Side-chain swaps in a nanobody against a Marinomonas DUF2750 domain-containing protein

Target, the DUF2750 domain-containing protein from Marinomonas: MPDQNINDFFGQPSQTRYNHTVDALKATQSVFALADTDGCLIIPISGENILPIWLTKEQAEHWLTEEYEGFSALEIEAQAWLEKWLPGMANDQYKVGVCPNLAGECITVSAAELLSELA

Starting nanobody, numbered sequentially along the chain: QVQLQESGGGLVQAGGSLRLSCAASGSTFSEYIMGWYRQAPGKQRELVAVIGHGNIKYADSVKGRFTISRDNAKNTVYLQMDSLRPEDTAVYYCNARDYLKPSNQYWGQGTQVTVSS

Folding the sequences together gives this model.
Amino acid sequence: MPDQNINDFFGQPSQTRYNHTVDALKATQSVFALADTDGCLIIPISGENILPIWLTKEQAEHWLTEEYEGFSALEIEAQAWLEKWLPGMANDQYKVGVCPNLAGECITVSAAELLSELA
Amino acid sequence: QVQLQESGGGLVQAGGSLRLSCAASGSTFSEYIMGWYRQAPGKQRELVAVIGHGNIKYADSVKGRFTISRDNAKNTVYLQMDSLRPEDTAVYYCNARDYLKPSNQYWGQGTQVTVSS
């Protein structure tokens, strides 16, 4: 995706951002998380652990301001996502937050449901 | 699961240098936070250095003397140890941690570093 279109992407409805992410994963493209030397950024909501992911490095890097300045974008290749990350997350009942906009709004889906969607 | 093998330990005079290497196998190396820890006899294992993707942290006792680096193409992490002191004497362990669940840790067997006066 061109860098100049990032604000357009975040302005799309969460369902549209989700659908783009599923399409990209089916096309074997990487997804991106945020991480530091202590691990991935995980957002706890109502007793659930949510891993936010984005479709491009640039989308994830828009979050690297102020409280997240010490993080960096972590590329997760589609194969690793499908074979290691999602199965492990499903075992641990993690959810995936798909392409949150800067207000933090996104579709949240269980790792098991996302894995089955990509099958 | 990742398997780790350290090398490069040995006996060195104070003020000298050593370079430790840790080869990783069995998994994609780039998916781990890599680190070096050390344990002297009778002491707790302590952090020396840790490297992620774009992030590095050092223990205060080694800042300016030790340098961690990684070569993802060779699945290898390095610890360059300069200006060695007798208190650096320890078994040095390579460590890999999952990004998602960092409590899942993988350890090498360790390599002895001995710094003589």

All structures and effects on binding were computed, and none was measured by experiment.

Trial 1. The starting nanobody, the first parent, received K57T and Y99D. Binder K57 had grazed target T37, while Y99 in CDR3 had lain against target A35, G39, L74 and W85, hydrogen-bonding backbone to backbone with C40. The variant was predicted to be a far weaker binder than the parent. No reliable pose emerged, plausibly because aspartate suited the tyrosine's largely nonpolar site poorly.

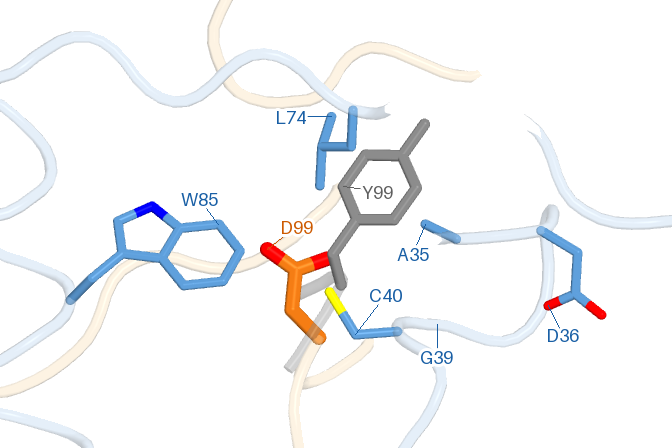
Y99D is shown with the old side chain in gray, the new in orange, and target residues including C40, L74 and W85 in blue. Dashes in these pictures mark polar contacts in a single prediction; the text follows the consensus of the predictions, so the two can differ.

Trial 2. The swaps were N55Y and Y99K. In CDR2, N55 had touched target D36 and hydrogen-bonded to S72 and the G70 backbone; Y99 had rested against target L74 and W85. The call was that predicted binding was far down. The complex could not be modelled with confidence, and losing either set of contacts could have been responsible.

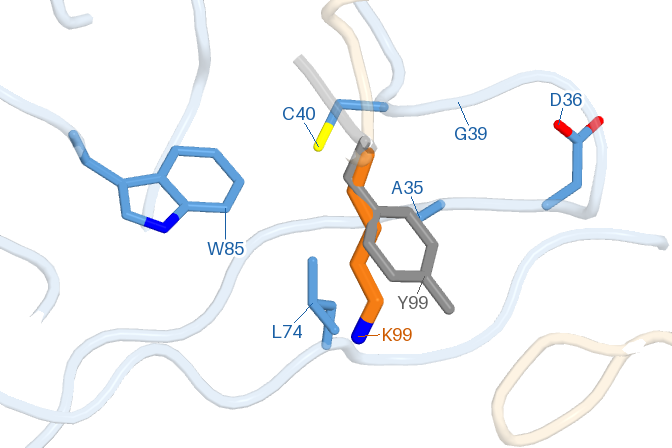
Y99K is overlaid on the parent's pose, near target C40, L74 and W85.

Trial 3. S27P and I33K changed CDR1, where S27 had brushed target K84 and I33 had leaned on target T37. According to the prediction, the pair made the binder far worse at holding the target. No dependable pose resulted. Lysine may have buried a charge, or proline may have distorted the loop.

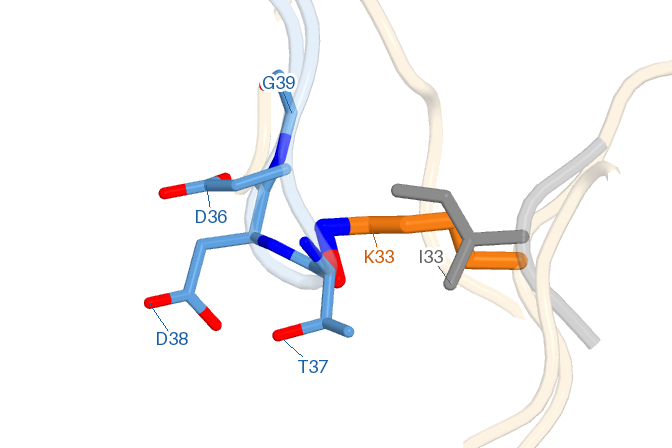
I33K is shown beside target D36, T37, D38 and G39.

Trial 4. K57N, Y99V and P102N were combined. Binder K57 had skimmed target T37, Y99 had covered target A35, G39, L74 and W85, and P102 had met target D38. This variant was computed to be a much weaker binder than the parent. V99 kept the backbone bond to target C40 and touched C40 and W85, but missed A35, G39 and L74. N102 found no lasting partner, though I33 gained target D38. The backbone bond apparently could not compensate for the lost packing.

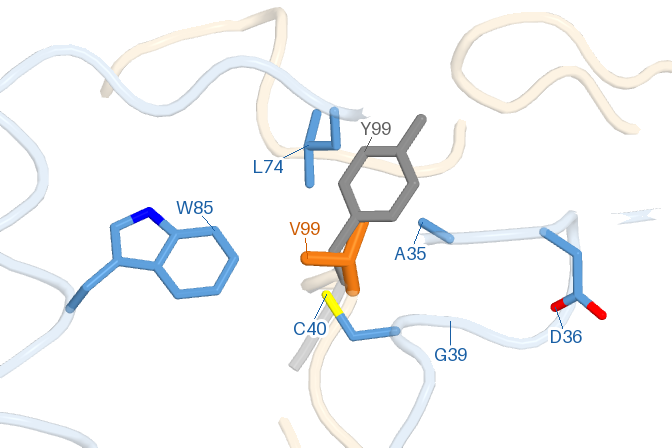
Y99V is shown among target A35, G39, C40, L74 and W85.

Trial 5. The swaps were I56S and K101R. I56 had only grazed target T37, and K101 had formed a salt bridge with target D92. Predicted binding came out flat, so the parent stayed. R101 kept the bridge and packed against D92, suggesting that either positive side chain could serve. Binder N55 gained target T37 and binder K57 paired with target D38, while L100 lost target W85.

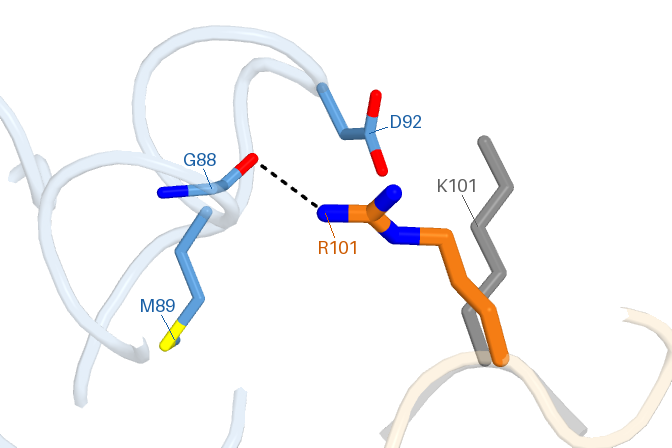
K101R is shown near target G88, M89 and D92.

Trial 6. N55K, R97K and L100V were made together. N55 had hydrogen-bonded to target G70 and S72, R97 had engaged the target's T37 backbone and D38 carboxylate, and L100 had nestled against target W85, M89 and Y94. By the prediction, the binder became worse at holding the target. V100 kept those partners and I33 gained target D38, but K55 merely touched S72 and K97 had no stable contact. The lost polar bonds were the likely cost.

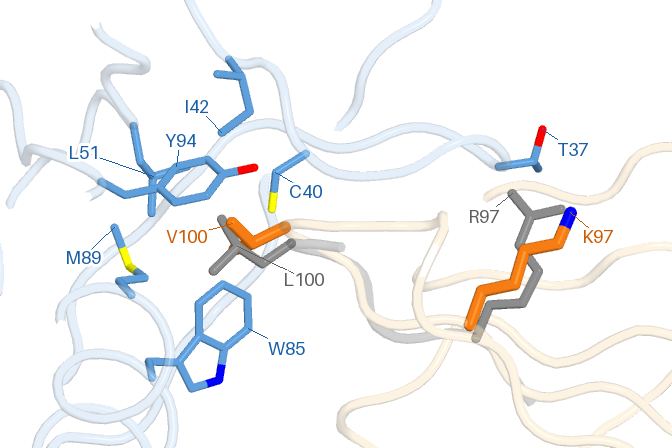
L100V and R97K are shown with target T37, W85, M89 and Y94.

Trial 7. I33L was paired with R97L. I33 had rested on target T37, while R97 had bonded to that residue's backbone and bridged to target D38. The result was predicted to be a far weaker binder than the parent, and had no trustworthy pose. Leucine could supply neither of arginine's polar interactions, a plausible cause, although altered branching at 33 may also have mattered.

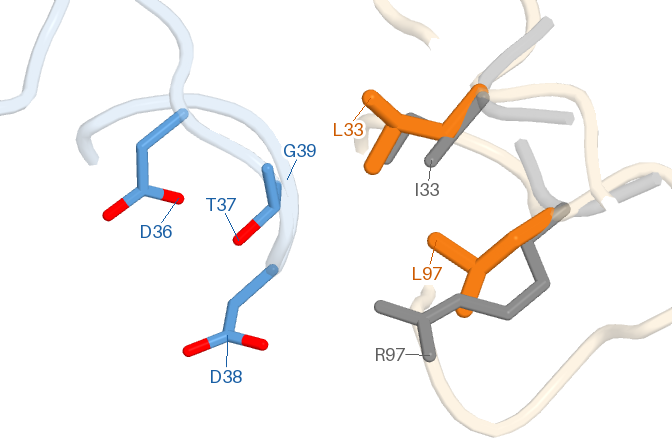
I33L and R97L are shown beside target T37 and D38.

Trial 8. The swaps were G54E and L100V. G54 had lacked a steady partner, and L100 had touched target W85, M89 and Y94. The computed call was flat binding, and neither swap was kept. E54 formed a salt bridge with target K57, and V100 retained its packing and added a backbone hydrogen bond to Y94. These gains may have been offset elsewhere, as binder E31, H53 and N55 lost bonds to target K84, S72 and G70, respectively.

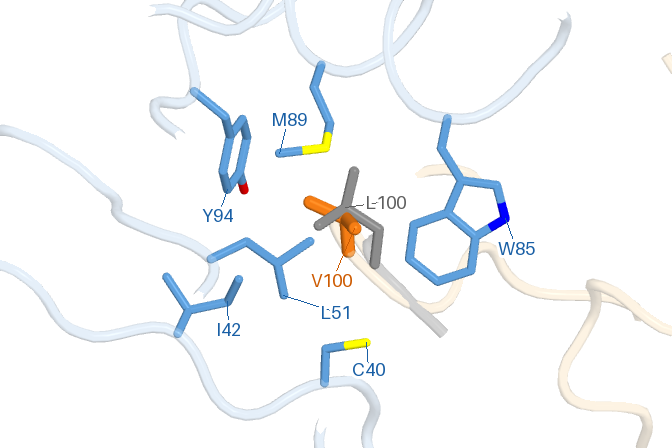
L100V is shown against target W85, M89 and Y94.

Trial 9. N55R came with L100I. N55 had hydrogen-bonded to target G70 and S72, and L100 had occupied the target's W85, M89 and Y94 patch. According to the prediction, these swaps left the binder much worse at holding the target. Without a reliable pose, contacts could not explain the drop.

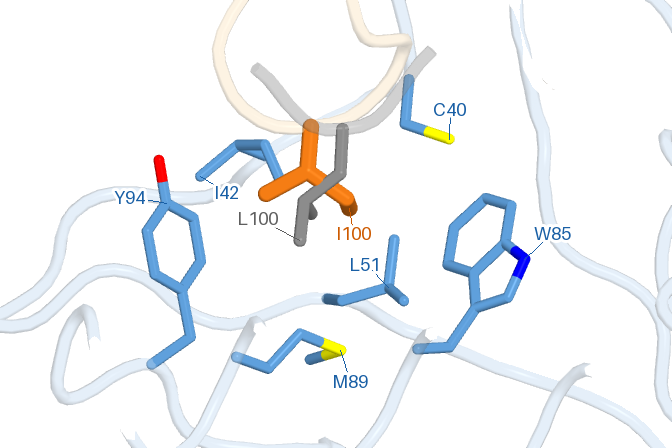
L100I is shown near target W85, M89 and Y94.

Trial 10. I33V and Y99N replaced the binder residues lying against target T37 and against target A35, G39, L74 and W85, respectively. The variant was modelled as a far weaker binder than the parent. Its placement was uncertain, but the result fitted a need for the large ring at 99, since every variant lacking it had fared badly, always alongside other swaps.

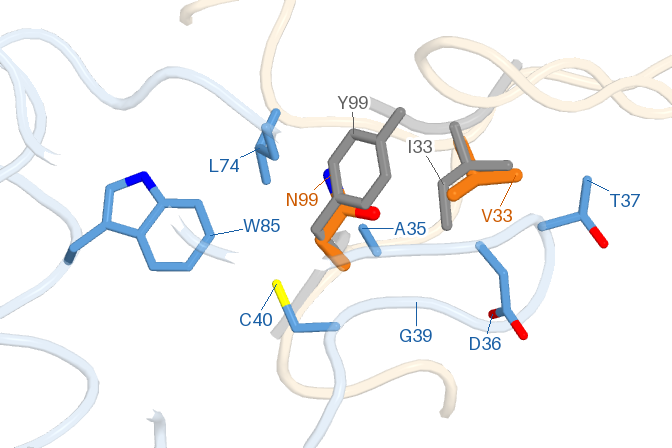
Y99N and I33V are shown with target T37, C40, L74 and W85.

Trial 11. The swaps were T28S and N55K. T28 had made no lasting contact, whereas N55 had touched target D36 and bonded to G70 and S72. Here the call was that predicted binding was down. S28 remained unengaged, and K55 lay against target F71 and S72 without hydrogen bonds. In this parent, the new packing probably did not repay their loss.

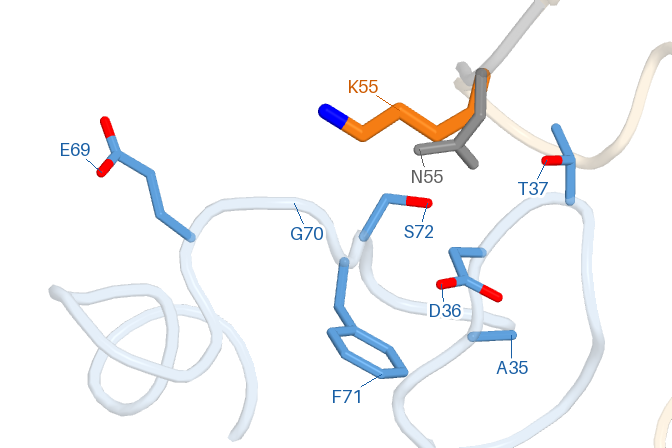
N55K is shown beside target D36, G70, F71 and S72.

Trial 12. Y99K, L100F and K101Y changed consecutive CDR3 residues. Y99 and L100 had covered the nonpolar surface around target W85, and K101 had paired with target D92. The prediction made this binder far worse at holding the target. No credible pose was found; losing Y99 was again a likely contributor, though inseparable from the neighbouring swaps.

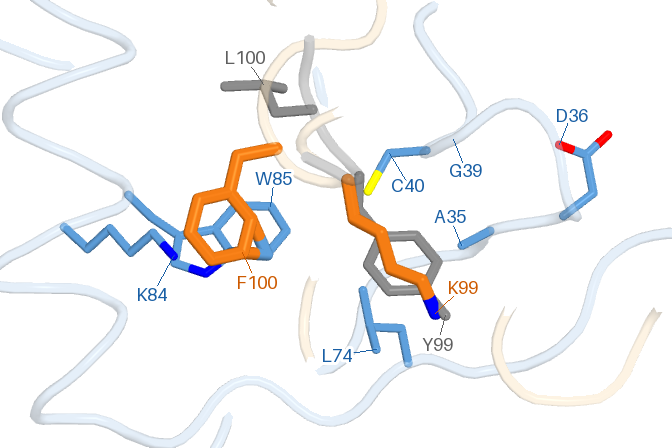
Y99K and L100F are shown near target C40, L74, K84 and W85.

Trial 13. E31D, H53G and L100V were combined. E31 had bridged to target K84, H53 had touched target L74 and bonded through its backbone to S72, and L100 had contacted target W85, M89 and Y94. The variant was predicted to be a stronger binder and became the parent. D31 packed against K84 and hydrogen-bonded to W85, G53 kept the S72 bond, and V100 added a backbone bond to Y94 while retaining its packing. Target K84 also gained packing from binder Y32 and a salt bridge from binder D98. Smaller side chains may have let the loops settle closer, but no single swap could be credited.

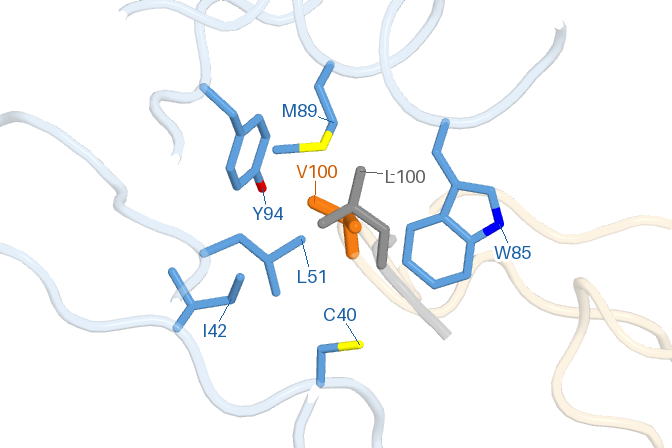
L100V is shown among target C40, W85, M89 and Y94.

Trial 14. The new parent received N55K and K101L. N55 had hydrogen-bonded to target G70 and S72, while K101 had only brushed target D92 and Y94. Predicted binding was flat, and the parent was retained. K55 touched target D36, L101 lay against target G88, D92 and Y94, and V100 exchanged target M89 for C40. Added packing may have balanced the lost hydrogen bonds.

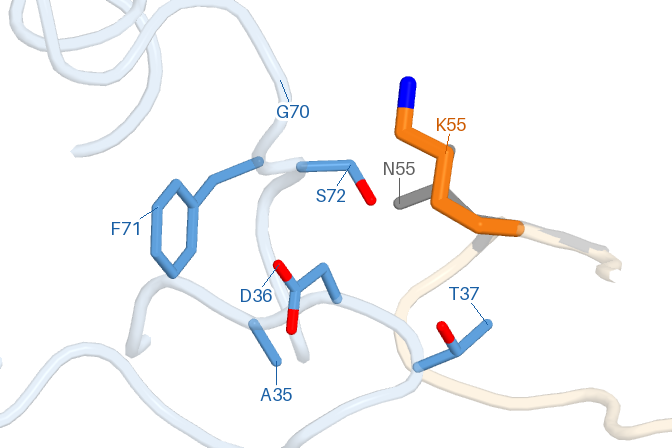
N55K is shown near target D36, G70, F71 and S72.

Trial 15. The swaps were D31E and G54Y. D31 had touched target K84 and bonded to W85, and G54 had skimmed target S72. According to the prediction, the pair made the binder worse at holding the target. E31 met target A80 and K84 without the W85 bond, and Y54 scarcely reached target S72 and A73. Binder G53 and D98 lost their bonds to target S72 and K84, suggesting that the larger side chains disturbed the fit.

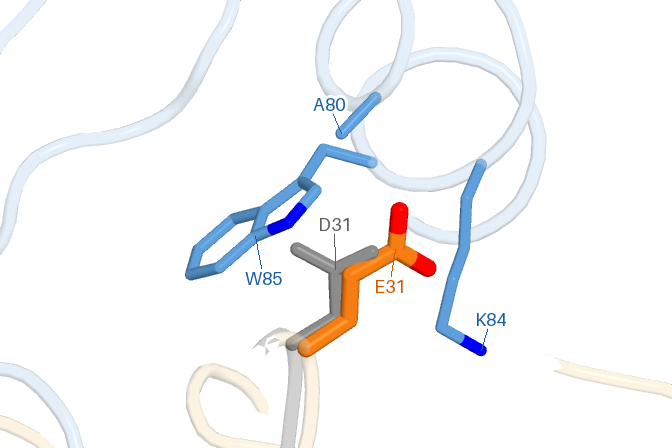
D31E is shown beside target A80, K84 and W85.

Trial 16. G54E was paired with N55K. G54 had lightly touched target S72, and N55 had hydrogen-bonded to target G70 and S72. This variant was computed to be a stronger binder and became the parent. E54 bridged to target K57, packed against S72 and took over G53's backbone bond to it, while K55 stretched across target D36, G70, F71 and S72. Both swaps had appeared earlier in variants that gained nothing, so the benefit probably depended on their pairing or on the swaps inherited from trial 13.

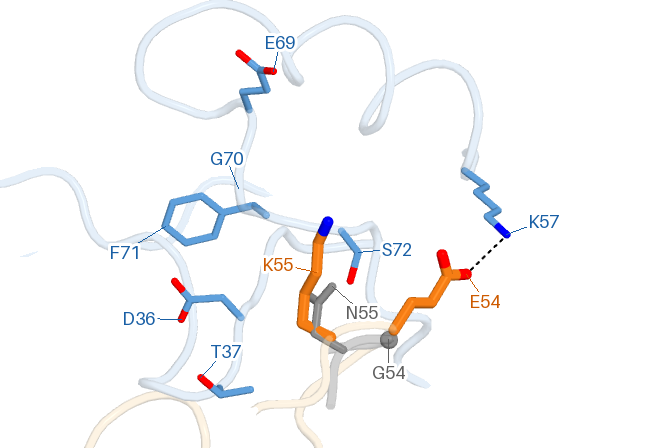
N55K and G54E are shown with target D36, K57, G70, F71 and S72.

Trial 17. This parent received T28S and K101L. T28 had had no steady partner, and K101 had formed a salt bridge with target D92. The call for predicted binding was flat, and neither swap was kept. S28 stayed unengaged, and L101 packed against target G88, D92 and Y94, perhaps compensating for the bridge. V100 again traded target M89 for C40, binder K57 met target T37, and R97 bonded to the target's D38 backbone.

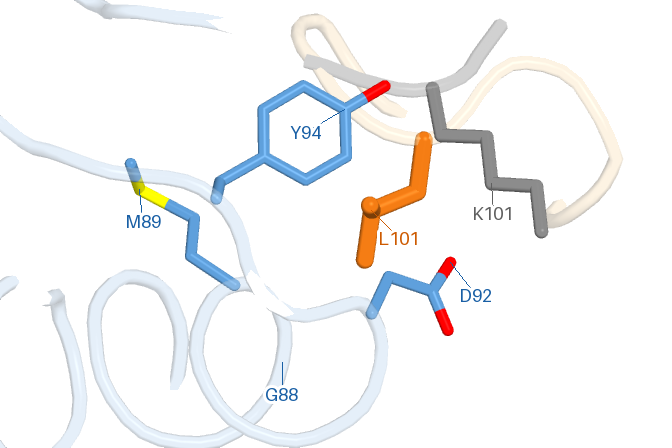
K101L is shown near target G88, M89, D92 and Y94.

The best design came from trial 16, carried E31D, H53G, G54E, N55K and L100V, and was predicted to bind far better than the start, with a confidently modelled interface.

Final sequence: QVQLQESGGGLVQAGGSLRLSCAASGSTFSDYIMGWYRQAPGKQRELVAVIGGEKIKYADSVKGRFTISRDNAKNTVYLQMDSLRPEDTAVYYCNARDYVKPSNQYWGQGTQVTVSS

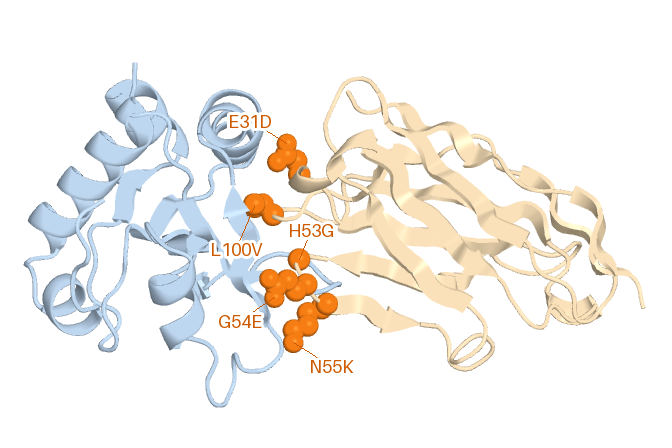
The whole final complex is shown with the target in pale blue, the binder in pale orange, and side chains differing from the start as orange spheres.

The predictions favored a CDR3 anchored on the target's nonpolar surface: tyrosine at binder 99 against A35, G39, C40, L74 and W85, and a compact hydrophobic residue such as valine at 100 against W85, M89 and Y94. Around that core, binder I33, V50 and R97 held target T37, while D31, Y32 and D98 gathered around target K84. In CDR2 they favored glycine at 53, glutamate at 54 facing target K57, and lysine at 55 in that company. Binder 101, beside target D92, tolerated lysine, arginine or leucine. Because swaps always came in groups, the cautions remained inferences: the predictions disfavored small or charged replacements for Y99, changes to I33 or R97, glutamate at 31 together with tyrosine at 54, and giving up N55's hydrogen bonds without compensating contacts.